Substitutions in a minibinder for a fungal GAF domain

The target, a GAF domain-containing protein from saccharomyceta: MYKSLESSPLSKVNWAGFYVVDPKDSSQLILGPFHGQVACQIIKIGKGVCGTAASSRETQLVKDVEKFPGHIACDGDTKSEIVVPIVDKSSGKVFGVIDIDCQELEGFDEEDQKYLEILAEKLIKYCKW

The starting design, a helical minibinder of 94 residues: GDDDDDDVEELVEYYMADYGILEALTEALKELLAARRAGNRRASREAILDRAAAFIANRMEREMKREGISDEDIEEIKEAMRRSIRELLEEILQ

The predicted pose of the binder on its target:
């Protein structure tokens, strides 16, 4: 078997999971459920891709992590990343982020962003934050 | 039984609050993106949802055993969790 999976960037996703706002310290995110290698335990809001998604309340679609100022390399094999903040739109409160990493450049696109943003909105309704 | 229904419901609620949806989604995120790119076929989504719900329910069995929950109650809680997780994921993905 030879090439059916080679062209899919999703075969190179190396990390997927959540960071949640620390209930004891709202200035930082703490590692939530994840699949992949052990990652950073704490990320300051405003720092790195995850921290910037939380502080800006805007999705960070990062096609090349080497071009993201202040990228925190929790996994050194990551080349691209998408981070979607989990925001209650009525209050503006951030509860966490969805974070997915890929070992190839441009692993994610705007359609992935739209899908994950819809998912983030639904998590406000179905999860207890 | 009947006197156990409130206790089972509380345990399901406890585990769902702390572990359920985010852990189920963590297991499914890569496959959910793949299914979206492939046109979100119902059969593919249902299989993904079933696997995620079963995975979480089975994973929680080890924790329930550590907490001293009986084997009979564990099976009841696992099935309730599986159904609850599956229903919530289905609703999320509509």
């Amino acid at each position: 078997m030879y090439k059916s999976l080679e062209s899919s960037p999703l075969s190179k996703v190396n990390w997927a999971g959540f960071y949640v706002v620390d209930p004891k310290d709202s200035s930082q995110l703490i590692l939530g459920p994840f699949h992949g290698q052990v990652a950073c335990q704490i990320i300051k809001i405003g720092k790195g891709v995850c921290g910037t998604a939380a502080s800006s309340r805007e999705t960070q679609l990062v096609k090349d992590v080497e071009k993201f100022p202040g990228h925190i390399a929790c996994d050194g094999d990551t080349k691209s990343e998408i981070v979607v903040p989990i925001v209650d739109k009525s209050s503006g409160k951030v509860f966490g982020v969805i974070d997915i990493d890929c070992q190839e450049l441009e692993g994610f696109d705007e359609e992935d962003q739209k899908y994950l943003e819809i998912l983030a909105e639904k998590l406000i309704k179905y999860c207890k934050w | 039984g009947d006197d156990d229904d409130d206790d089972v419901e509380e345990l399901v609620e406890y585990y769902m609050a702390d572990y359920g949806i985010l852990e189920a989604l963590t297991e499914a995120l890569k496959e959910l993106l793949a299914a979206r790119r492939a046109g979100n076929r119902r059969a593919s989504r249902e299989a993904i949802l079933d696997r995620a719900a079963a995975f979480i329910a089975n994973r929680m069995e080890r924790e329930m055993k550590r907490e001293g929950i009986s084997d009979e109650d564990i099976e009841e809680i696992k099935e309730a969790m599986r159904r609850s997780i599956r229903e919530l994921l289905e609703e999320i993905l509509q």

The site is largely nonpolar. The binder's helix 2 lies across target strand residues, including A16, F18, P33 and I100, and beside a target helix carrying D112, Y115, L116, L119 and L123. The binder's helix 4 meets that same helix at Y115, K122 and Y126. Every structure and outcome here is a computational prediction, and none comes from an assay. Each mutant is made from and compared with the incumbent, the best design so far, which changes only when a mutant outperforms it.

What happens when the binder takes L22I, in helix 2?

Prediction: The mutant underperforms by a wide margin in silico. L22 nestles among the target's F18, P33, L123, C127 and W129, whereas the isoleucine version cannot be placed reliably. The two residues are equally large and nonpolar, so shape is the likely issue: isoleucine branches next to the backbone and suits a helix less well.

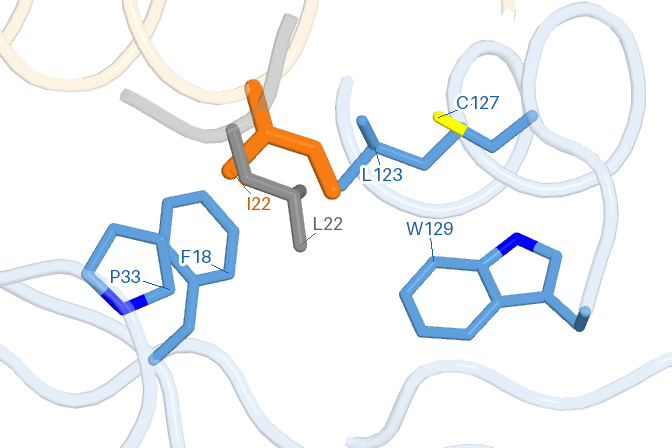
L22I beside target F18, P33, L123, C127 and W129, with the old side chain gray, the new one orange and target residues blue. Only one of the repeated predictions is pictured each time, with dashes for its possible hydrogen bonds; a bond that most other predictions lack is treated as absent in the text.

How does I92N, in helix 4, fare?

Prediction: It falls far below the incumbent in silico. Binder I92 rests against the target's K122 and Y126, and its backbone hydrogen-bonds to K122. With asparagine, no dependable binding arrangement emerges. A polar amide probably makes a poor cover for the tyrosine ring and the lysine's hydrocarbon stem.

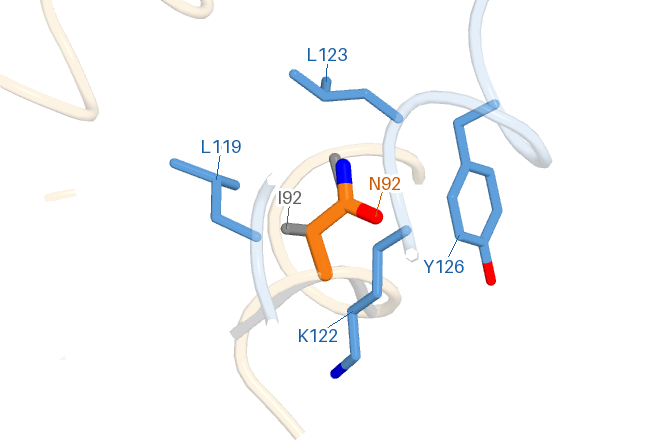
I92N laid onto the earlier design's pose, with target L119, K122, L123 and Y126.

What does L29Y do in the middle of helix 2?

Prediction: In silico it underperforms heavily. Binder L29 reaches the target's A16 and I100 on the strands, and the mutant's position on the target is uncertain. Tyrosine's rigid ring and hydroxyl may be too much for this nonpolar recess.

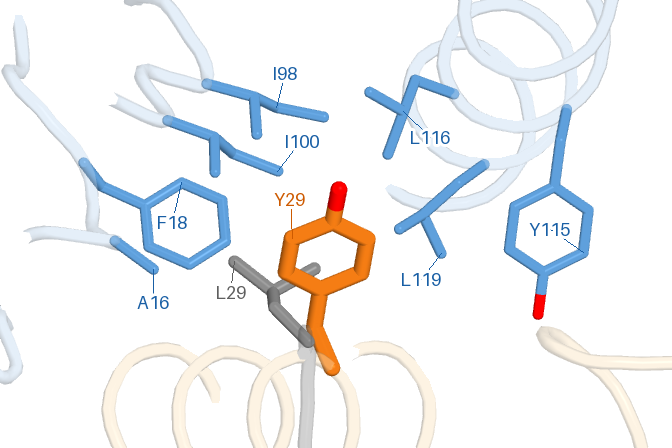
L29Y laid onto the earlier design's pose, with target A16, F18, I98, I100 and L116.

And L22Y, an aromatic ring at position 22?

Prediction: This mutant also does far worse in silico. No trustworthy complex replaces the one in which leucine sits between the target's F18 and W129. Aromatic neighbors do not guarantee room for another ring, and this pocket seems to favor a slimmer side chain.

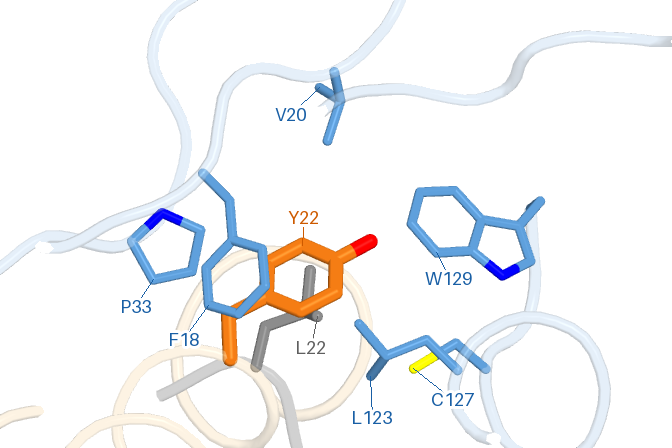
L22Y with target F18, V20, P33, L123, C127 and W129.

What comes of L29E?

Prediction: The incumbent greatly outperforms it in silico. The mutant has no well-defined placement. Glutamate would bring a charge against the target's A16 and I100, which cannot replace the water it sheds. Taken with L29Y, this suggests the position needs a moderately sized hydrocarbon.

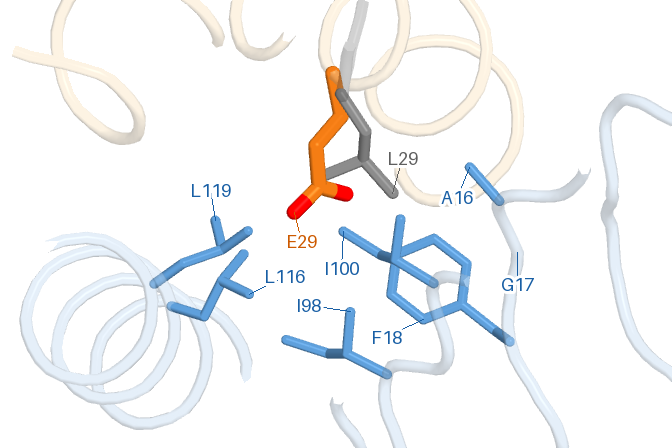
L29E with target A16, F18, I98, I100, L116 and L119.

How does R37D, a charge reversal in helix 2, compare?

Prediction: It holds about level in silico, so R37 stays. Arginine forms a salt bridge with the target's D112, hydrogen-bonds to the G107 backbone and leans on L10, while aspartate only grazes P9 and L10. Elsewhere, binder A17 gains a backbone hydrogen bond with target K128, and binder L32 and L33 lose Y115. The arginine's bonds appear dispensable, perhaps because water competes for them at the rim.

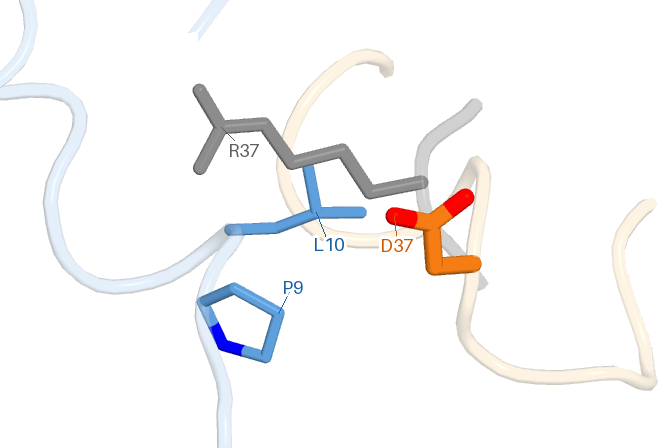
R37D with target P9 and L10, the old binder laid onto the new pose.

What is the effect of K30Y?

Prediction: There is little to choose between mutant and incumbent in silico, and K30 is kept. The lysine hydrogen-bonds to the target's L10 backbone and lies along S11 and V13. Tyrosine retains only V13, so this spot beside a target loop seems to tolerate quite different chemistry.

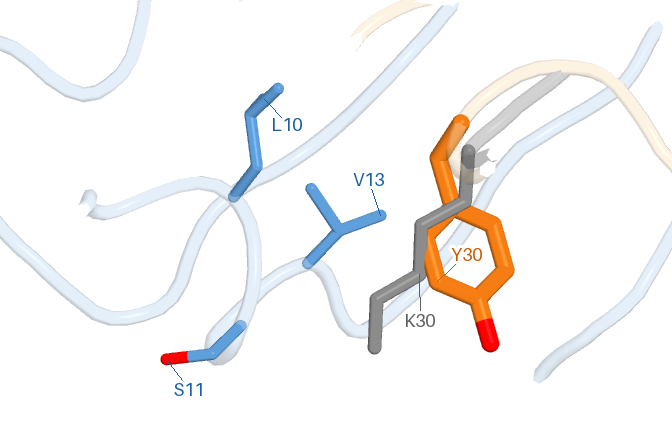
K30Y with target L10, S11 and V13.

How do the two amides of L22N/E91Q fare?

Prediction: Together they underperform severely in silico, and the complex cannot be modelled with confidence. Binder L22 fills a nonpolar pocket, while E91 hydrogen-bonds to the target's Y126 and, through its backbone, to K122. A polar residue in the pocket is the likelier culprit given the other position 22 mutants, but neither substitution is tested alone.

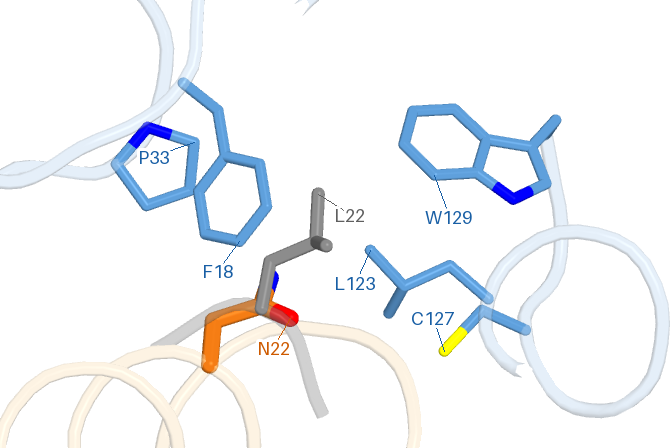
L22N with target F18, P33, L123, C127 and W129.

What follows from T26A, in helix 2?

Prediction: The mutant outperforms in silico and becomes the incumbent. Threonine touches the target's P33, F34 and H35. Alanine gives up H35 but reaches F18, as binder L29 now does too. A small, helix-friendly residue plausibly lets helix 2 settle more snugly onto the strands. All later mutants carry A26.

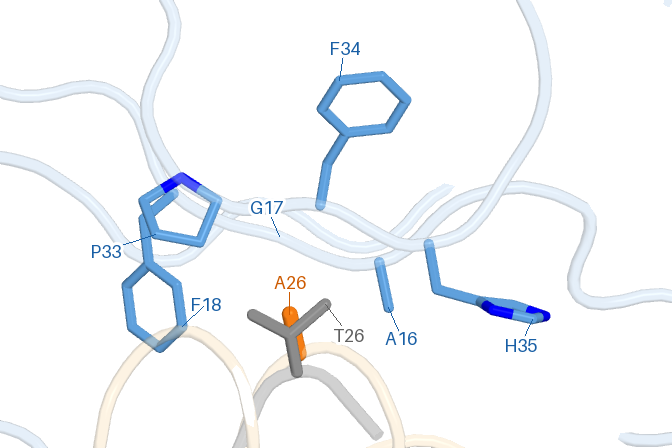
T26A with target A16, G17, F18, P33, F34 and H35.

How does I21V/L32F compare with that incumbent?

Prediction: The pair underperforms in silico. Binder V21 keeps isoleucine's contact with target C127, F32 adds L119 to leucine's contact with Y115, and binder Y19 picks up P33. These contacts do not explain the decline, and it cannot be assigned to either substitution.

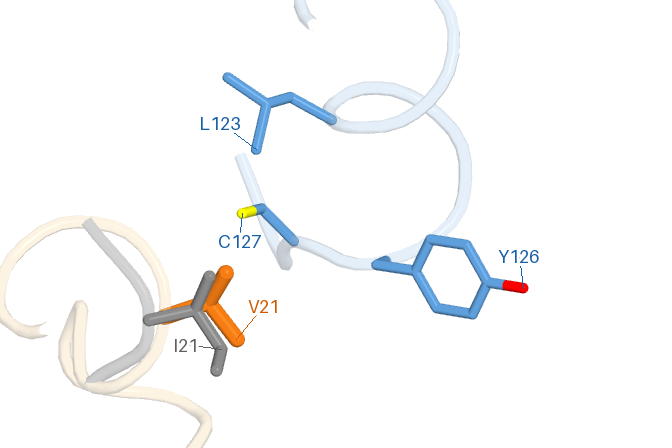
I21V with target L123, Y126 and C127.

What about a nonpolar residue at position 37, R37I?

Prediction: The result is roughly a tie in silico, and the incumbent stands. Isoleucine trades arginine's salt bridge and hydrogen bond for nonpolar contact with the target's G107 and F108. The binder moves on the target, its A26 leaving F18 and P33 as its K30 finds N14 and A16. As with R37D, the D112 salt bridge looks optional.

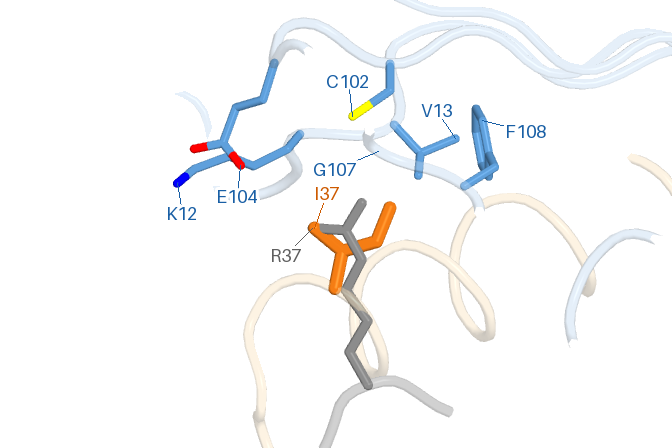
R37I with target V13, C102, G107 and F108, the old binder laid onto the new pose.

What does L33A do in helix 2?

Prediction: In silico this mutant trails the incumbent. Binder L33 occupies a pocket lined by the target's L10, F108, D112, Y115 and L116, but alanine touches only V13. The binder repositions, and its L29 loses A16 and F18 while gaining L119. Leucine's bulk probably helps hold this end of the helix in register.

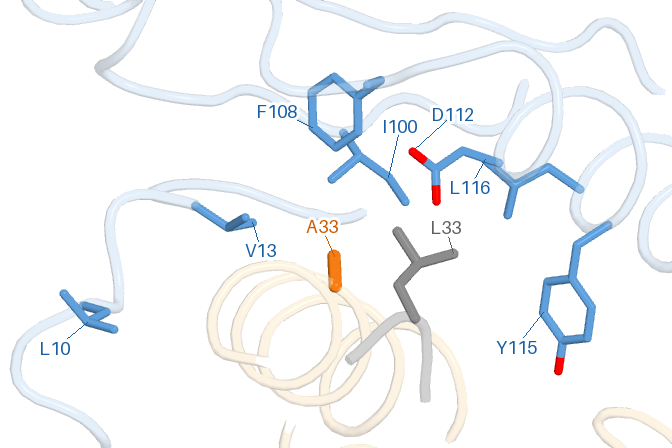
L33A with target L10, V13, F108, D112, Y115 and L116.

How does L25Y fare?

Prediction: It underperforms drastically in silico. In the incumbent, binder L25 lies against the target's F18, near L119 and L123. The mutant finds no convincing placement, possibly because tyrosine is too large and too polar at its tip for the space between strand and helix.

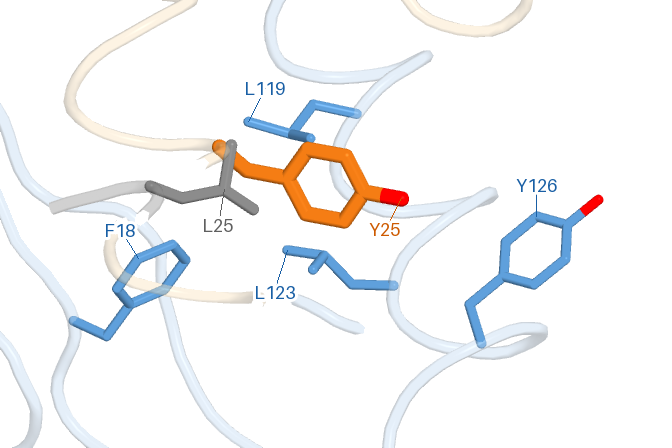
L25Y with target F18, L119, L123 and Y126.

And L25K at the same position?

Prediction: Again the incumbent is far ahead in silico, and the mutant's binding geometry is unresolved. Lysine is slender, but it would put a charge where leucine meets the target's F18, with target K122 nearby. Both results fit a need for a compact, wholly nonpolar residue.

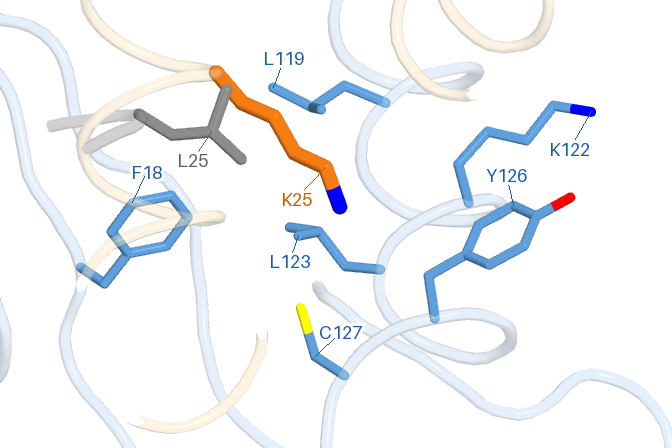
L25K with target F18, L119, K122, L123 and Y126.

What happens with L33F/I92K?

Prediction: This double mutant underperforms by a long way in silico and yields no reliable complex. Phenylalanine may overfill the pocket that leucine occupies by the target's F108 and L116. Lysine adds a positive charge where binder I92 touches target L119 and K122. Either substitution, or both, could be responsible.

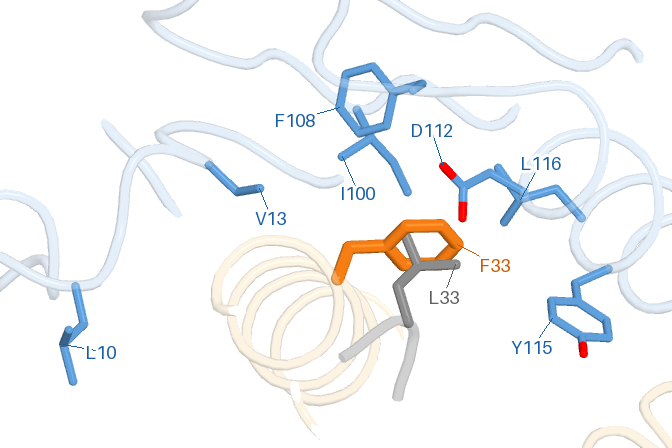
L33F with target L10, F108, D112, Y115 and L116.

How does L33I/R37T compare?

Prediction: The mutant drops far behind in silico. Binder I33 merely brushes the target's I100 and L116 instead of filling leucine's pocket, and T37 makes no lasting contact in place of arginine's bonds. Binder A26 and L29 also lose strand contacts. Since position 37 tolerates other substitutions, suspicion falls on the shape of I33, though the pairing leaves that unproven.

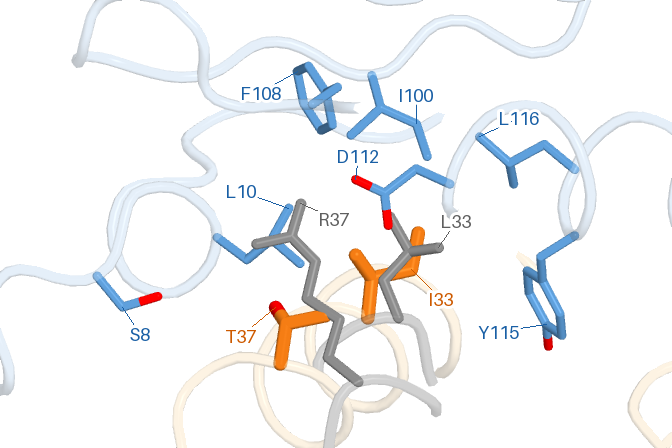
L33I/R37T with target L10, I100, F108, D112, Y115 and L116.

What comes of L22M/A54G, in helices 2 and 3?

Prediction: It outperforms by a wide margin in silico and becomes the incumbent. Binder M22 keeps the target's F18, P33 and W129, gives up L123 and C127, and reaches V20. Binder A17 gains a backbone hydrogen bond with target K128, and binder Y19 meets P33. Flexible, unbranched methionine may fit where isoleucine and tyrosine apparently do not. Position 54 has no sustained target contact as either residue, but glycine could act through the fold, so the gain belongs to the pair.

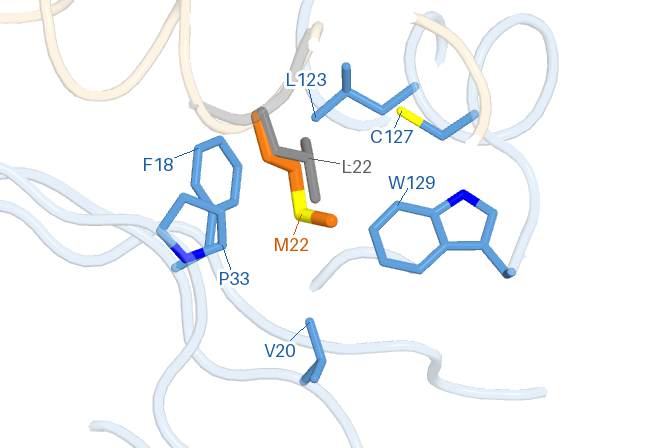
L22M with target F18, V20, P33, L123, C127 and W129.

The best design overall is L22M/T26A/A54G, which far outperforms the start in silico and has a confidently predicted interface.

Its sequence: GDDDDDDVEELVEYYMADYGIMEALAEALKELLAARRAGNRRASREAILDRAAGFIANRMEREMKREGISDEDIEEIKEAMRRSIRELLEEILQ

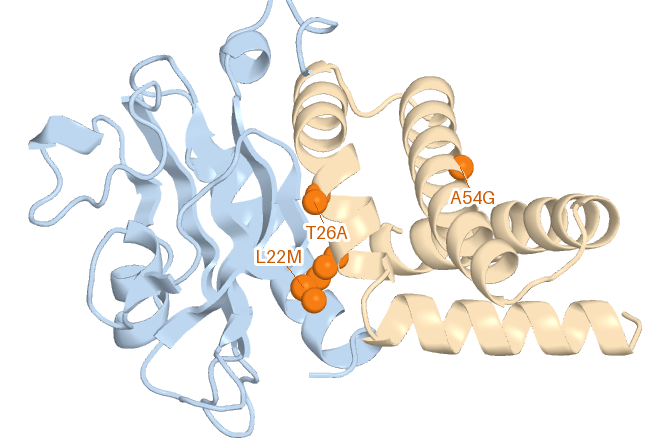
The final complex, with the target pale blue, the binder pale orange and side chains that differ from the start as orange spheres.

What, then, does this target want from a binder?

The predictions favor a nonpolar stripe along helix 2, with each side chain matched to its space. Binder position 22 suits methionine or leucine against the target's F18, P33 and W129. Leucine is favored at 25 by target F18, at 29 by I100, and at 33 among F108, Y115 and L116. Position 26 does better with alanine than threonine over target P33 and F34. On helix 4, isoleucine at 92 is favored beside target Y126.

At the rim, binder positions 30 and 37 are more forgiving, and their polar bonds can be lost at little predicted cost. The predictions argue against tyrosine at 22, 25 or 29, charge at 25 or 29, a polar residue at 92 and shrinking 33. Even isoleucine is a poor stand-in for leucine at 22, and possibly at 33.